Q: The target is a DUF1566 domain-containing protein: MSKAQWMQENLKPGEIYAGLILGKEGQPDHHLFLLEAKPATKLNWEAAKAWAASVGGELPTRSEQSLLFANAKEQFEPYYYWSGEQDAGYPSFAWMQYFNGGNQYDDRKSSEYRARAVRRSIIE

The starting minibinder is: SPQAEALAELRRQVEAVVEERLREVRAQMRAEGRTSLSPEEVEAAQEPAEVRMEALLGGYQDLGPGILAELFNEMKHRFRQRLR

Where do they meet?

A: On a patch of target strands and loops rich in aromatic residues. The binder's helix 3 lies across target Tyr80, Met96, Tyr98 and Tyr105 and forms salt bridges with Asp106 and Asp107. Its helix 2 reaches target Tyr90, Phe93 and Arg108. The structures and binding effects described here, however plausible, are computed rather than measured.

Q: Each step mutates the best binder so far, the parent sequence. In which direction does Glu50Tyr push binding?

A: Sharply downward, in the prediction. Binder Glu50, on helix 2, forms a salt bridge with target Arg108. Tyrosine replaces that charge with a bulky neutral ring, and the variant cannot be placed reliably on the target.

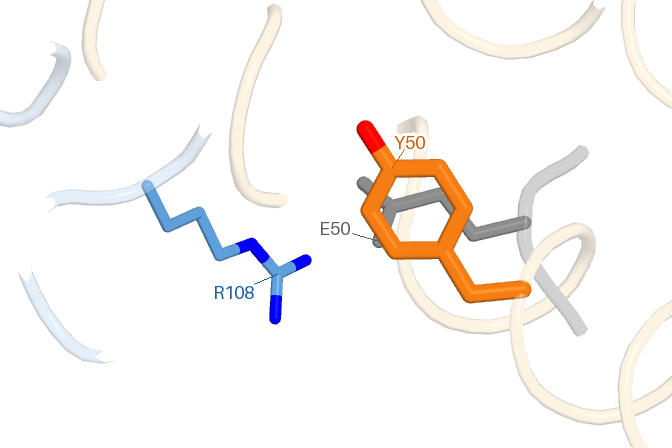
Glu50Tyr beside target Arg108, with the old side chain gray, the new one orange and target residues blue. These views use one predicted model apiece and draw its polar contacts as dashes; some don't hold up in repeat predictions, and the text doesn't count them.

Q: Suppose Asn73Leu goes in. What happens to binding?

A: Predicted binding increases. Binder Asn73, on helix 3, rests against target Tyr80, Met96 and Tyr105 and hydrogen-bonds to Tyr113. Leucine gives up that bond, keeps the packing and adds target Asp107, while binder Glu43 gains contact with target Tyr90. These largely hydrophobic surroundings probably suit leucine better. The mutation joins the parent sequence.

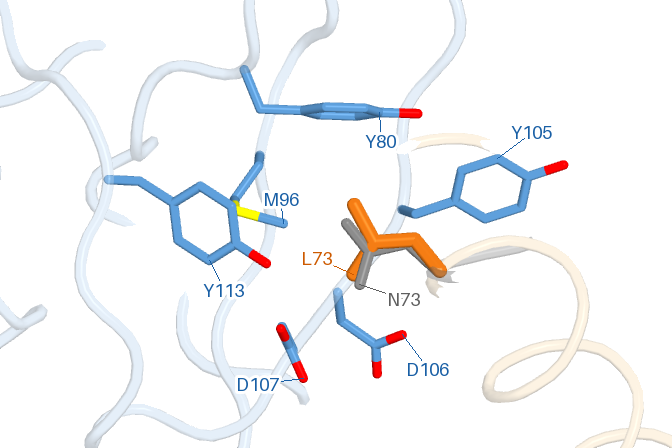
Asn73Leu among target Tyr80, Met96, Tyr105, Asp107 and Tyr113.

Q: Is Glu74Gln an upgrade?

A: No, a predicted downgrade. Binder Glu74, on helix 3, leans on target Tyr105. Glutamine keeps that contact and adds a hydrogen bond to it, but binder Glu70 stops packing against target Tyr98. The extra bond apparently does not repay what is lost.

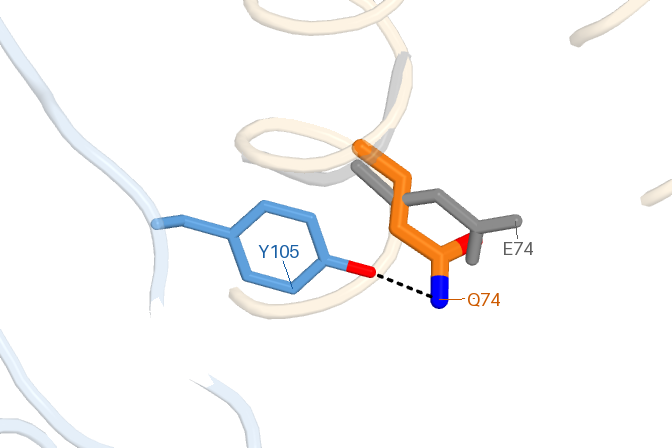
Glu74Gln beside target Tyr105.

Q: Would Phe72Tyr make a stronger or weaker binder?

A: Stronger, as modelled, and it is carried forward. Neither ring at this helix 3 position makes lasting contact with the target, so the contacts do not explain the gain.

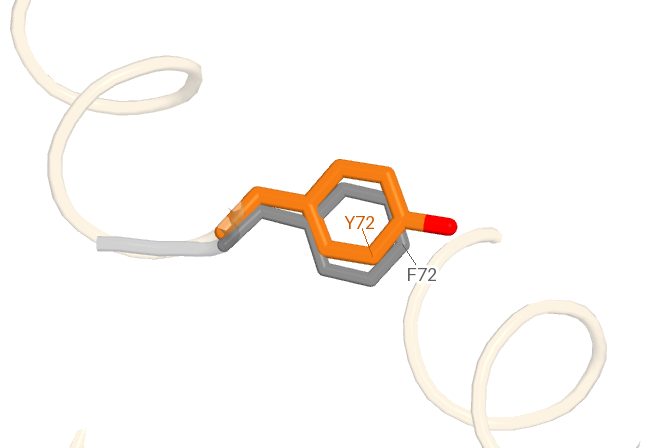
Phe72Tyr, with no target residue near enough to draw.

Q: Can the Glu50Phe variant out-bind the parent sequence?

A: No, it is predicted to fall far short. As with tyrosine, no dependable bound arrangement emerges. Both rings remove the charge that pairs with target Arg108, suggesting that an aromatic face cannot stand in for this salt bridge.

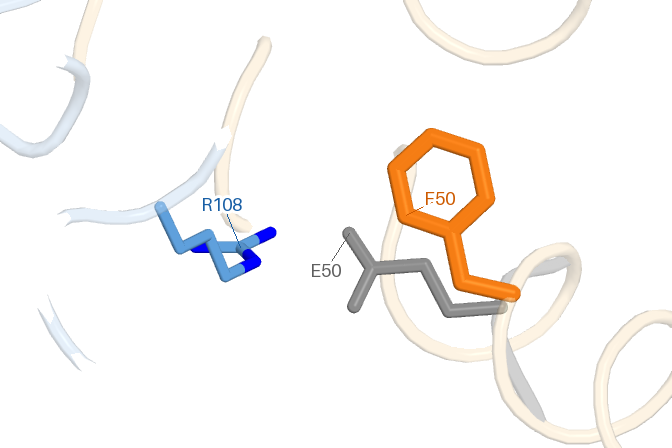
Glu50Phe laid onto the earlier design's pose, beside target Arg108.

Q: Which way does Pro65Glu move binding?

A: Upward, by prediction. Binder Pro65, on helix 3, touches target Tyr79. Glutamate preserves that contact and adds salt bridges to target Lys42 and Arg114, two positively charged loop residues. That pairing probably supplies the gain, and the parent sequence takes on the mutation.

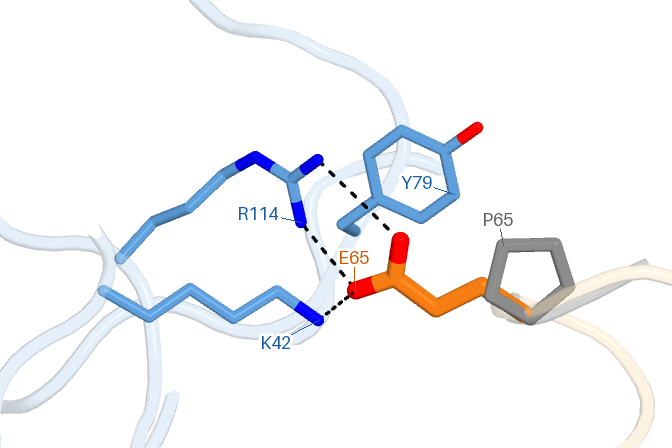
Pro65Glu with target Lys42, Tyr79 and Arg114.

Q: What happens to binding with Gln61Pro?

A: It is expected to stay put. Neither residue at this helix 2 position engages the target steadily. Proline often disrupts helices, yet seems tolerated here. The parent sequence keeps glutamine.

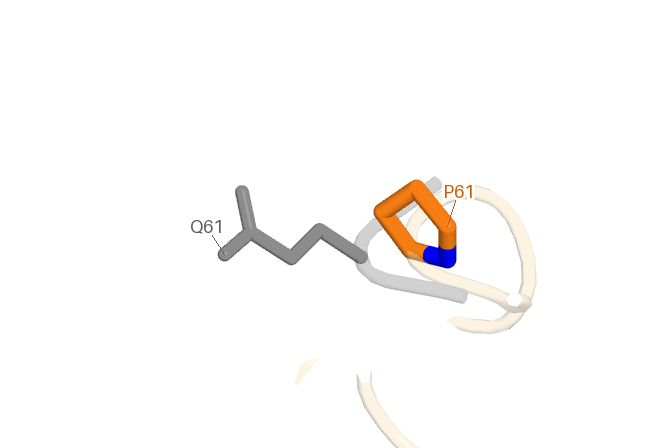
Gln61Pro, with no target residue within drawing range.

Q: Does Glu43Lys count as an upgrade?

A: No, a large computed downgrade. Binder Glu43, on helix 2, nestles against target Tyr90, Ser92 and Phe93. It hydrogen-bonds to that serine's side chain and backbone, and has a backbone hydrogen bond with target Arg108. With lysine, the binder's placement becomes uncertain, plausibly because an amino group cannot accept hydrogen bonds as a carboxylate does.

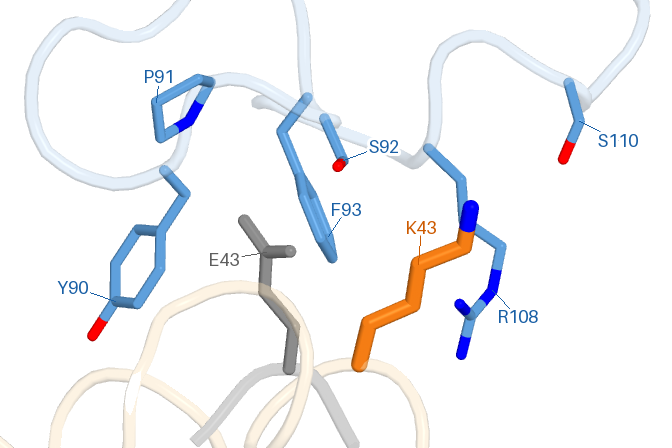
Glu43Lys with target Tyr90, Ser92, Phe93 and Arg108.

Q: With Glu47Thr, would you call the binder stronger or weaker?

A: Neither; predicted binding is comparable to before. Binder Glu47, on helix 2, only grazes target Arg108, whereas threonine hydrogen-bonds to it. The new bond may simply offset the loss of a negative charge near the arginine. Glutamate stays.

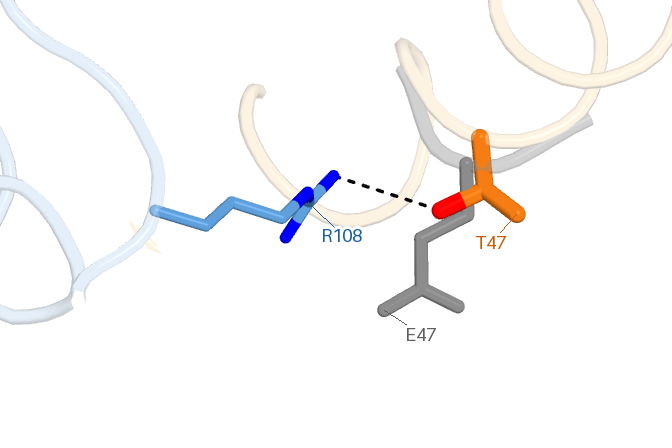
Glu47Thr beside target Arg108.

Q: Can Arg80Asn beat the parent sequence?

A: No, its modelled binding is far weaker. Binder Arg80, on helix 3, lies against target Tyr90 and Phe93 and forms a salt bridge with Asp106. The short, neutral asparagine scarcely reaches that aspartate. Elsewhere a few contacts form, but binder Glu43, Gly66 and Glu70 each lose an existing hydrogen bond, and binder Glu50 comes near the like-charged target Asp107. Arginine seems to help seat the whole interface.

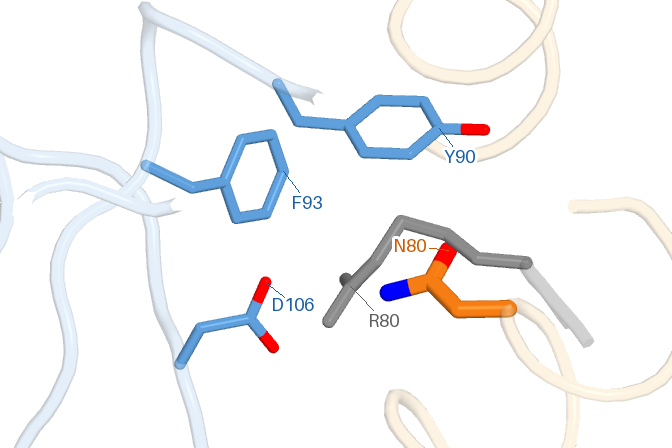
Arg80Asn with target Tyr90, Phe93 and Asp106.

Q: Where does Glu70Gln push binding?

A: Nowhere, according to the prediction. Both side chains at this helix 3 position hydrogen-bond to target Tyr80 and Asn103 and rest against Tyr98, though glutamine loses the packing against Asn103. Hydrogen bonding appears to matter more here than charge. The parent sequence is unchanged.

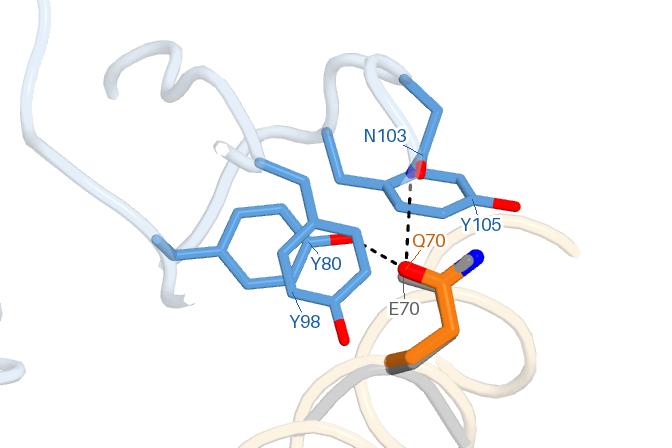
Glu70Gln among target Tyr80, Tyr98, Asn103 and Tyr105.

Q: If Gly66Leu is introduced, how does binding respond?

A: Computed binding decreases steeply. Binder Gly66, on helix 3, makes a backbone hydrogen bond to target Tyr98. Leucine touches target Tyr79 and Tyr98, but that bond disappears, as do binder Glu70's hydrogen bonds to target Tyr80 and Asn103 and its packing against Tyr98. The added bulk probably props the helix away from the surface.

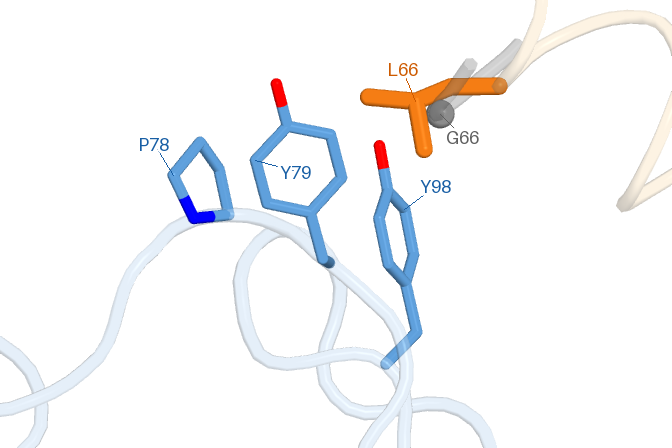
Gly66Leu with target Pro78, Tyr79 and Tyr98.

Q: Is Arg80Glu an upgrade?

A: No, a severe predicted downgrade, with no trustworthy model of the complex. The mutation puts a negative charge where arginine pairs with target Asp106, so repulsion likely compounds the loss of packing against target Tyr90 and Phe93.

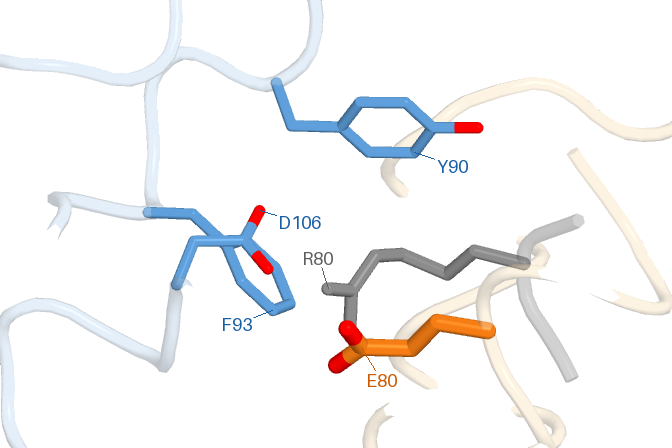
Arg80Glu with target Tyr90, Phe93 and Asp106.

Q: Would Leu73Met leave the binder stronger or weaker?

A: Much weaker, as modelled. Methionine keeps leucine's contacts with target Tyr80, Met96, Tyr105 and Asp107 and also reaches Tyr113, but binder Glu70 loses its hydrogen bond to target Tyr80. The longer chain may shift the helix, though the contacts hardly account for so large a drop.

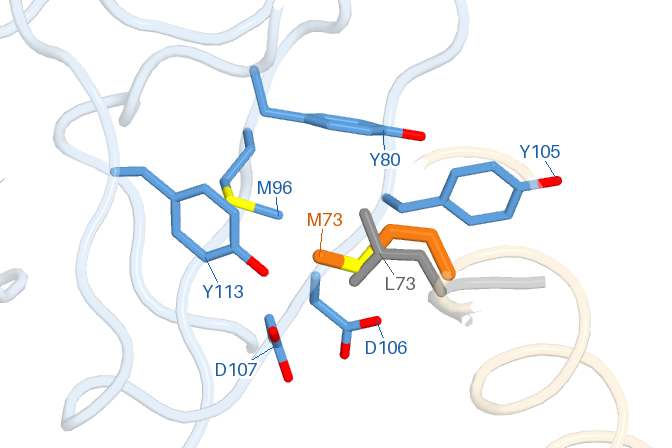
Leu73Met among target Tyr80, Met96, Tyr105, Asp107 and Tyr113.

Q: Can Leu73Tyr out-bind the parent sequence?

A: No, it trails far behind in the prediction, and no convincing bound structure appears. The space leucine fills among target Tyr80, Met96, Tyr105 and Asp107 is probably too tight for a large, rigid ring.

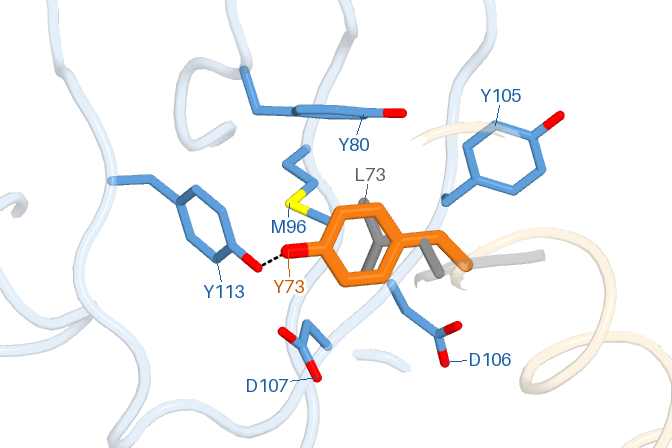
Leu73Tyr among target Tyr80, Met96, Tyr105, Asp107 and Tyr113.

Q: In which direction does Glu65Gln take binding?

A: Downward, as computed. Glutamine still touches target Tyr79 but loses the salt bridges to target Lys42 and Arg114. Because the two side chains are nearly the same size, this points to charge as glutamate's advantage here, over proline as well.

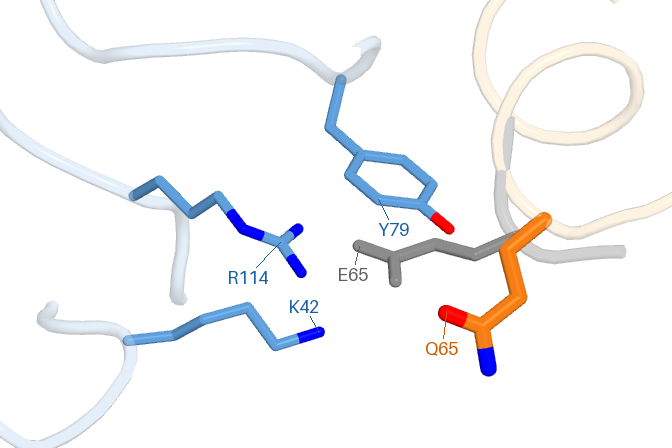
Glu65Gln with target Lys42, Tyr79 and Arg114.

Q: What does Glu74Val do to binding?

A: Predicted binding decreases. Valine still meets target Tyr105, but binder Glu70 loses its hydrogen bond to target Tyr80. Both glutamine and valine at binder position 74 disturb Glu70, one helical turn away, so glutamate may help keep this stretch aligned.

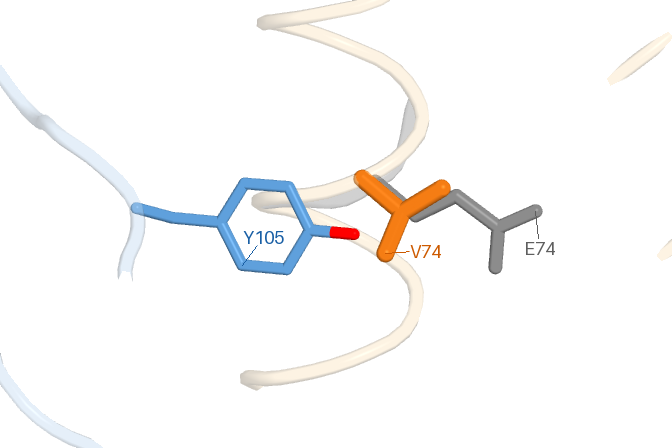
Glu74Val beside target Tyr105.

Q: Would Leu73His be an upgrade?

A: No, a major downgrade in the model. Histidine retains leucine's partners and adds packing and a hydrogen bond with target Tyr113, so the contacts alone do not explain it. Asparagine, methionine and histidine all reach that tyrosine and all trail leucine, suggesting that shape and nonpolar character together count for more than an extra contact.

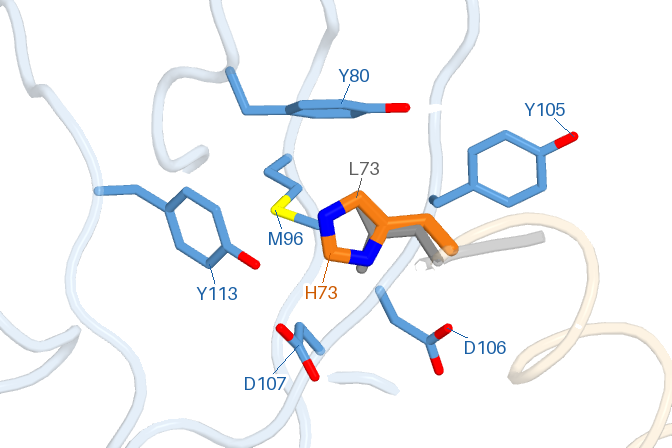
Leu73His among target Tyr80, Met96, Tyr105, Asp107 and Tyr113.

Q: Which design comes out best overall?

A: The one carrying Pro65Glu/Phe72Tyr/Asn73Leu, predicted to bind far better than the start, with a confidently modelled interface. Its sequence is: SPQAEALAELRRQVEAVVEERLREVRAQMRAEGRTSLSPEEVEAAQEPAEVRMEALLGGYQDLGEGILAELYLEMKHRFRQRLR

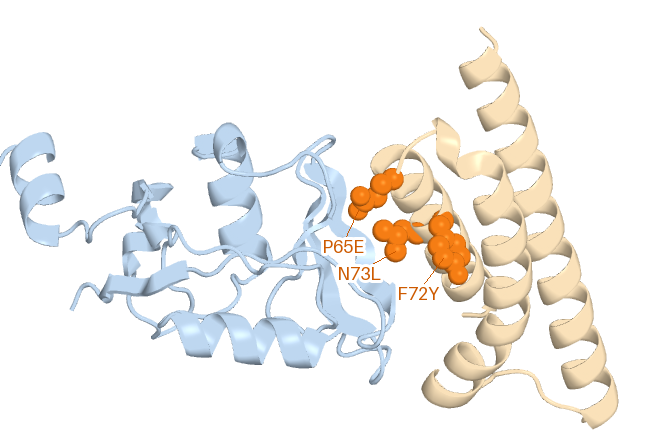
The whole final complex, target pale blue and binder pale orange, with the Pro65Glu/Phe72Tyr/Asn73Leu side chains as orange spheres.

Q: So what does this target want from a binder?

A: The predictions favor a close fit along helix 3, flanked by matched charges. Binder position 73 does best with leucine, compact and nonpolar, against target Tyr80, Met96 and Tyr105. Glycine at binder position 66 seems to allow a close approach, and position 70 takes a hydrogen-bonding side chain, either glutamate or glutamine.

Around these, they favor binder Glu65 facing target Lys42 and Arg114, binder Glu50 facing target Arg108, binder Glu43 bonding to target Ser92, and binder Arg80 spanning target Tyr90, Phe93 and Asp106. The binder's Tyr72 and Glu74 are preferred for less clear reasons, while positions 47 and 61 tolerate the substitutions tried.

They disfavor removing or reversing those paired charges, adding bulk at 66, and putting a longer chain or a ring at 73. An added contact is no assurance of better predicted binding, especially when it unsettles the neighboring ones.